# Designing an antibody Fv against a PqqD family peptide chaperone

The target is an HPr-rel-A system PqqD family peptide chaperone from a Planctomycetota bacterium.

Target sequence: MQSLKKRSDLLVEEIEDEVVIYDPRTHRVHHLNPMASIIWELFDVSVSPQEIVKEIVEALKTDSSTVEKDVQETLKHLQERGLLE

Starting Fv: VH: EVQLVESGGGLVQPGGSLRLSCAASGFIIGGGWVHWVRQAPGKGLEWIGEISIILRIINVHEKFKDRFTISVDKAKNSAYLQMNSLRAEDTAVYYCTRSALGPGKPGNFDVWGQGTLVTVSS VL: DIQLTQSPSSLSASVGDRVTITCRASESVSFYDTDFLQWYQQKPGKAPKLLIYAADKLQSGVPSRFSGSGSGTDFTLTISSLQPEDFATYYCQQYNIGSTFGQGTKLEIK

Predicted starting complex, target first:
Amino acid sequence: MQSLKKRSDLLVEEIEDEVVIYDPRTHRVHHLNPMASIIWELFDVSVSPQEIVKEIVEALKTDSSTVEKDVQETLKHLQERGLLE
Amino acid sequence: EVQLVESGGGLVQPGGSLRLSCAASGFIIGGGWVHWVRQAPGKGLEWIGEISIILRIINVHEKFKDRFTISVDKAKNSAYLQMNSLRAEDTAVYYCTRSALGPGKPGNFDVWGQGTLVTVSS
Amino acid sequence: DIQLTQSPSSLSASVGDRVTITCRASESVSFYDTDFLQWYQQKPGKAPKLLIYAADKLQSGVPSRFSGSGSGTDFTLTISSLQPEDFATYYCQQYNIGSTFGQGTKLEIK
């Protein structure tokens, strides 16, 4: 199990239930879709991908394999853009 | 100290409206679930509904869905229950309560307010 | 709605007794590896107090004489050695499909 952590130097806004992130190091803007926005915000209250998956599955009473796929894709996306440390 | 405090209860005539407030202190109200539960005099507990800002979920029980609305104001660290078209059977003590996010935590109401009495009578 | 039926509706017991209260759900309150079944204590004029969550987990600050057991549709709250301060009404609650409460069990101390 590996801990994931948001970078603290990002500027984060919420627009219409979606997260928008400005990265001051690269001067890029990242717009997260609704599911990615939920996952991003769960990093504030969860410390592992497995906890995030279980939280969403339990809250939405939905298929765990679909949620796991979405979490893994979102984590990959966030890591590739350097938004996690 | 973690605390919830309800306000806004009182006497209201049938057909009237009332907005209950639930102020949180010692924690961020938008970081978990807020629930509303009521208890008519001498009766058991009845769940009304819930809201999670992070999960973007608002659920109100079908019995109340057309008359009651739940919301949160993050800036005021408060939740609200808007009640419309009130009836005598809505007379009850109204509680707000919370549950944390996390595995096994949804639905475990670990902090309750003291309750606010709503009396619907002519 | 999932209906929760508690038994008994009321009981009287003496200090030191072992007391059990049951809660039966009309359908499963389990989702994956979690039973979404809680137990609360409510004293007159007070808000409910969480005792047990997820069927068998003791809430912080609750005396160890309280315990929960069961799974699926059948659950039990046990007080291993009744104390005078345990006079109260006890409720079970589910959160698998919305939330519902049992009708309550009033515990009177002889």

Every structure and outcome here is a computed prediction, untested by experiment.

## CDR-H3 and its neighbors

Step 1 changes L to N at heavy chain (HC) position 101 and F to D at light chain (LC) position 31, numbering each chain sequentially. HC L101 rests against target V45 and E55, and LC F31 against target V57, E58 and K61. The pair is predicted to be strongly affinity-reducing. The variant cannot be placed reliably, perhaps because polar groups replace hydrophobic contacts.

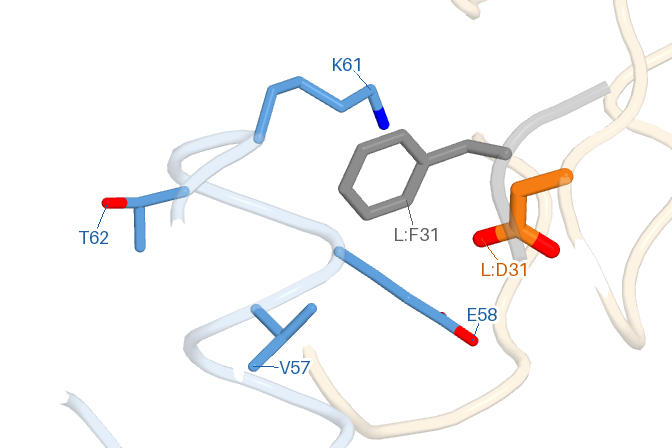
LC F to D at 31, overlaid on the template pose near target V57, E58 and K61, with the old side chain gray, the new orange and the target blue. The close-ups each come from a single predicted structure, whose polar contacts are dashed; the text counts only contacts that most of the models share.

Step 2 changes L to G at HC 55, which grazes target I38, L42, E55 and A59, and L to W at HC 101, against target V45 and E55. With both, the target is expected to be held far more weakly. The pose is uncertain; glycine may leave a gap, or tryptophan may be too bulky.

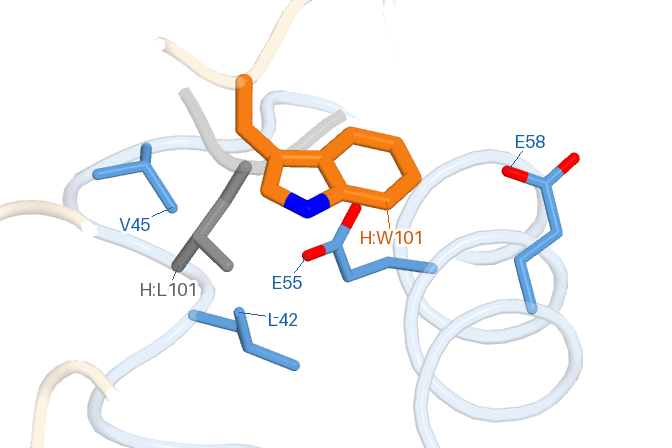
HC L to W at 101, overlaid near target L42, V45 and E55.

Step 3 changes G to L at HC 104, whose backbone hydrogen-bonds to target E58, and F to M at LC 31, against target V57, E58 and K61. This binder is predicted to bind worse than the template. No dependable structure shows why, though the loop may need glycine's flexibility.

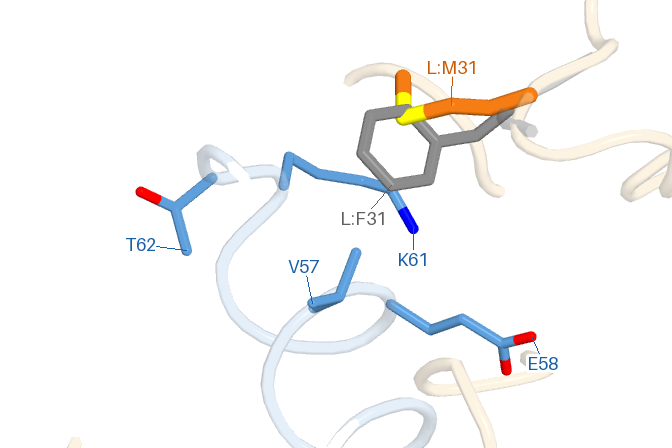
LC F to M at 31, overlaid near target V57, E58 and K61.

Step 4 changes G to R at HC 102, whose backbone hydrogen-bonds to target E55, and Y to F at LC 95, which brushes target K61. Predicted affinity comes out behind the template's. With the pose unresolved, crowding by arginine is only a guess.

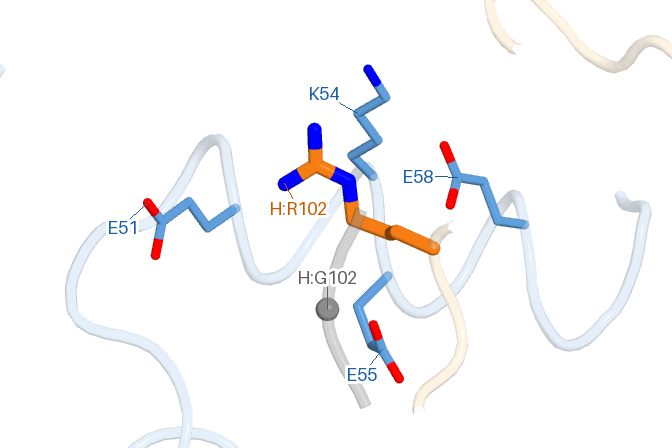
HC G to R at 102, overlaid near target E51, K54, E55 and E58.

Step 5 changes L to Y at HC 101, against target V45 and E55, and Y to D at LC 32, which touches target V57 and S64 and hydrogen-bonds to the latter's backbone. The modelled complex is much more stable, and this becomes the template.

HC Y101 keeps leucine's contacts and also reaches target L42. LC D32 gives up the old contacts for a salt bridge and a backbone hydrogen bond with target K54. Tyrosine may cover the hydrophobic patch better than asparagine or leucine without tryptophan's bulk, but the charge pair could equally explain the gain.

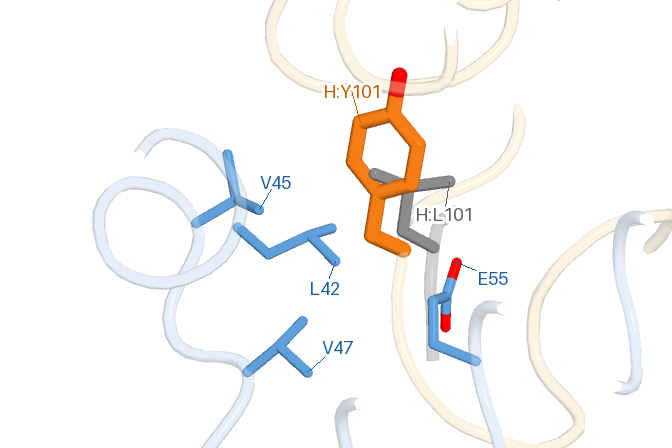
HC L to Y at 101, beside target L42, V45 and E55.

## CDR-H1, CDR-H2 and the target's acidic residues

Step 6 changes G to R at HC 31, which only skims target V45, and L to Y at HC 55, loosely touching target I38, L42, E55, I56 and A59. The pair is predicted to be affinity-enhancing, and both substitutions join the template.

HC R31 lies along target D44 and V45, forming a salt bridge with D44. HC Y55 settles against target I38, E55, I56, A59 and L60 and hydrogen-bonds to E55. Both plausibly help, one by matching a charge and the other by filling a largely hydrophobic site.

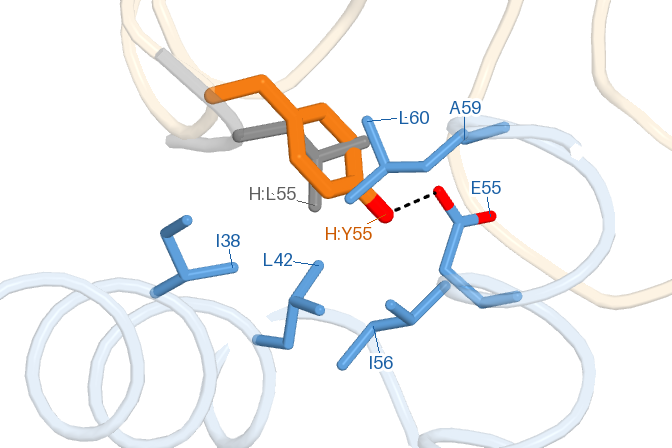
HC L to Y at 55, among target I38, E55, I56, A59 and L60.

Step 7 changes R to N at HC 56 and G to H at HC 104. HC R56 forms salt bridges with target E14 and E41 and hydrogen-bonds to the backbone of D17, while HC G104 bonds to target E58. The target is predicted to be held much more weakly.

HC H104 keeps the backbone bond and adds another to target E58. HC N56 hydrogen-bonds to target D17, but the salt bridges are gone, which is the likelier cost.

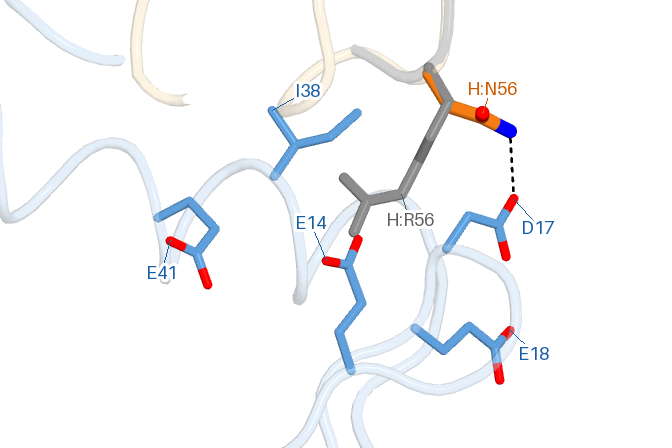
HC R to N at 56, near target E14, D17 and E41.

Step 8 changes R to Y at HC 31 and R to G at HC 56, the residues paired with target D44 and with E14 and E41, respectively. The binder is expected to bind far worse than the template. It finds no trustworthy pose, consistent with losing positive charges that face an acidic surface.

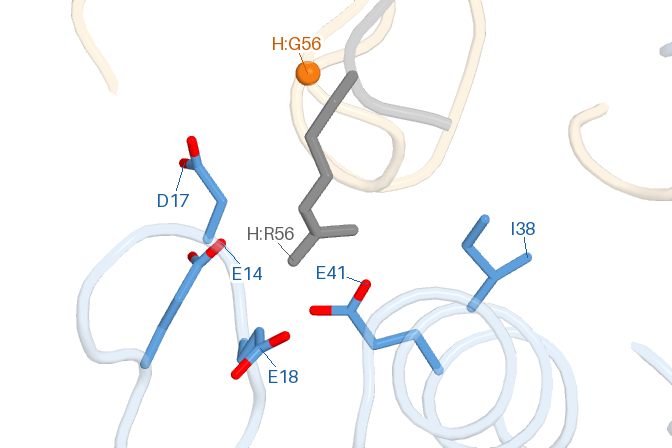
HC R to G at 56, overlaid near target E14, D17 and E41.

Step 9 changes R to L at HC 31, against target D44 and V45, and N to T at LC 96, which brushes target K61. Computed affinity falls far behind. The placement is uncertain, but leucine cannot form the salt bridge with target D44.

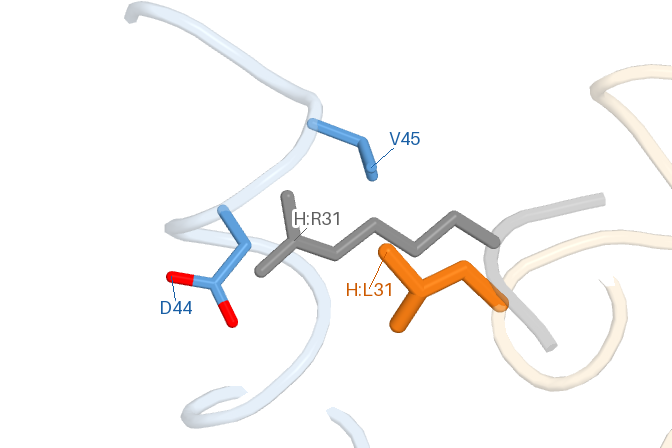
HC R to L at 31, overlaid near target D44 and V45.

Step 10 changes R to Y at HC 56, the partner of target E14, D17 and E41, and P to Y at HC 103, against target E51 and K54. The complex is predicted to be less stable.

HC Y56 leans on target E16 and D17, and HC Y103 retains only K54. LC T34 also loses a hydrogen bond to target E58. Ring contacts apparently do not replace the salt bridges, though losing proline may matter too.

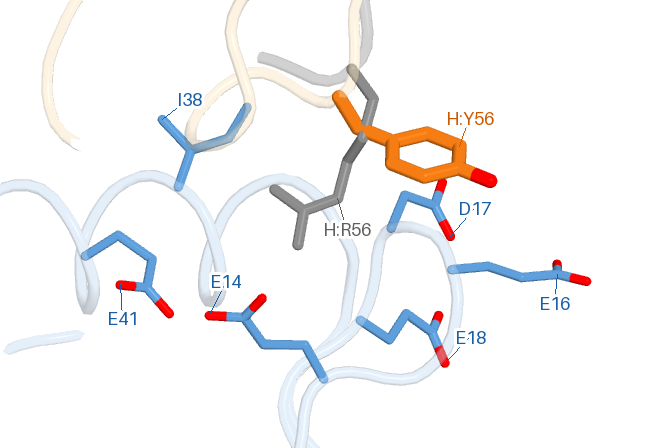
HC R to Y at 56, near target E14, E16, D17 and E41.

## CDR-H1 and CDR-L1 beside the contact surface

Step 11 changes G to A at HC 32 and D to N at LC 35, neither of which contacts the target steadily. The pair is predicted to enhance affinity and is carried forward.

The new residues make no steady contact either, so contacts do not explain the gain. Alanine might stiffen its loop, and asparagine removes a negative charge from a binder facing an acidic target.

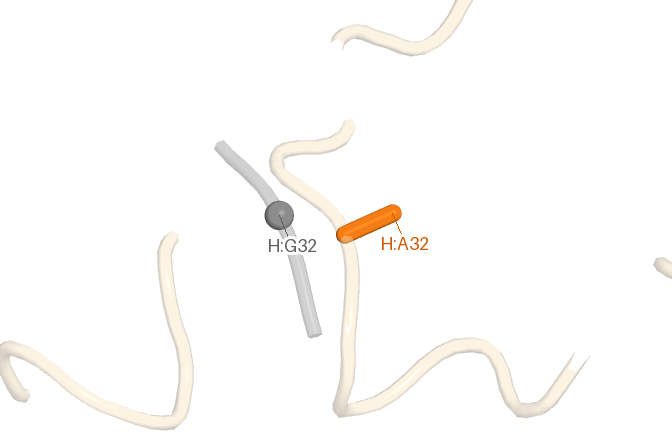
HC G to A at 32, with no target residue close enough to draw.

## The tip of CDR-H3

Step 12 changes P to N at HC 103, against target E51 and K54, and G to R at HC 104, whose backbone bonds to target E58. The modelled hold on the target is far weaker.

HC N103 hardly reaches target E51. HC R104 gains a salt bridge there, but sits near the like-charged target K54 and loses the bond to E58. Repulsion and a reshaped loop probably outweigh the new pairing.

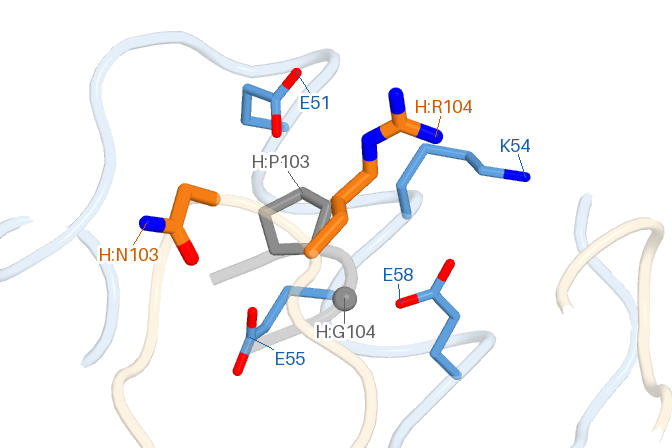
HC G to R at 104 and P to N at 103, near target E51, K54 and E58.

## The heavy chain around target E41 and D44

Step 13 changes I to M at HC 54, against target E41 and L42, and R to K at HC 56, which bridges target E14 and E41. This variant is predicted to bind much worse than the template.

HC M54 adds target I38, but HC K56 merely touches D17, with no salt bridges. HC R31 shifts toward target E41 and loses its packing against D44 and V45. Charge alone seems insufficient at HC 56, where arginine's broad guanidinium can engage several partners at once.

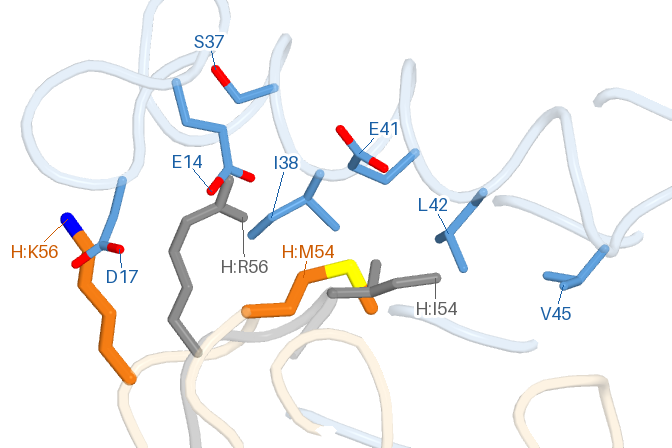
HC R to K at 56 and I to M at 54, near target E14, D17, I38, E41 and L42.

Step 14 changes R to F at HC 31, against target D44 and V45, and F to I at LC 36, against target E58. Predicted affinity comes out far behind, with no reliable pose. As with tyrosine and leucine at HC 31, the missing charge is a suspect, though each came with another substitution.

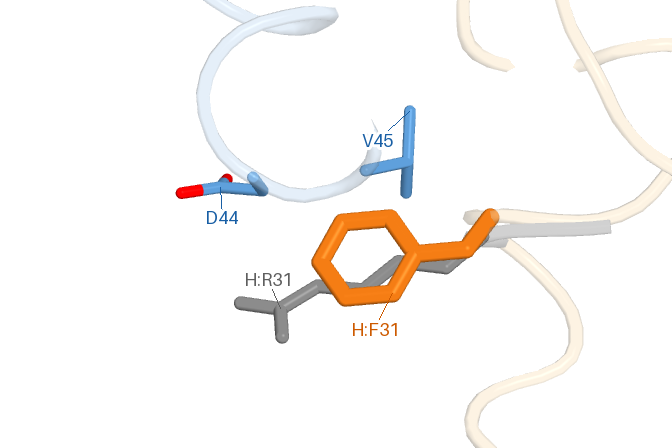
HC R to F at 31, overlaid near target D44 and V45.

Step 15 changes R to K at HC 31, salt-bridged to target D44, and I to T at HC 53, which grazes target E41. The complex is expected to be about as stable as before, and the template stays.

HC K31 preserves arginine's contacts, salt bridge included, and HC T53 remains peripheral. Either positive side chain appears to serve at HC 31.

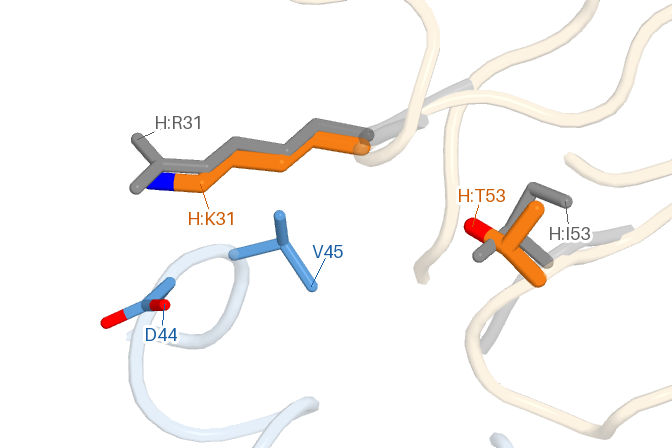
HC R to K at 31 and I to T at 53, with target D44 and V45.

## The whole interface

The best design is the template from step 11, carrying HC R31, A32, Y55 and Y101 with LC D32 and N35. It is predicted to bind far better than the starting Fv, with a confidently modelled interface.

Final Fv: VH: EVQLVESGGGLVQPGGSLRLSCAASGFIIGRAWVHWVRQAPGKGLEWIGEISIIYRIINVHEKFKDRFTISVDKAKNSAYLQMNSLRAEDTAVYYCTRSAYGPGKPGNFDVWGQGTLVTVSS VL: DIQLTQSPSSLSASVGDRVTITCRASESVSFDDTNFLQWYQQKPGKAPKLLIYAADKLQSGVPSRFSGSGSGTDFTLTISSLQPEDFATYYCQQYNIGSTFGQGTKLEIK

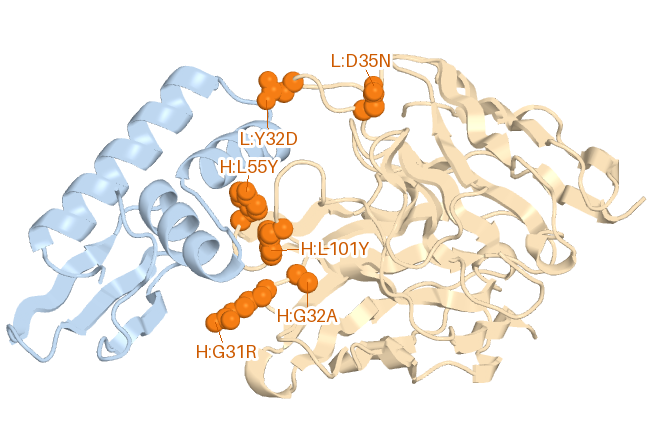
The final complex, with the target pale blue, the binder pale orange and side chains that differ from the start as orange spheres.

The predictions favor charges matched to their sites: arginine at HC 56 for target E14 and E41, arginine or lysine at HC 31 for target D44, and aspartate at LC 32 for target K54.

They also favor hydrophobic cover along the target's helices. HC I54 meets target E41 and L42, HC Y55 covers I38, I56, A59 and L60, and HC Y101 covers L42 and V45. LC F31 and F36 lie around target E58. At HC 102 to 104, the preferred glycine, proline and glycine present backbone hydrogen bonds to target E55 and E58.

Since every substitution was tested with a partner, individual effects remain inferences. Still, the predictions argue against replacing HC R56, even with lysine, putting uncharged residues at HC 31, adding bulk to the CDR-H3 tip, or bringing positive charge close to target K54.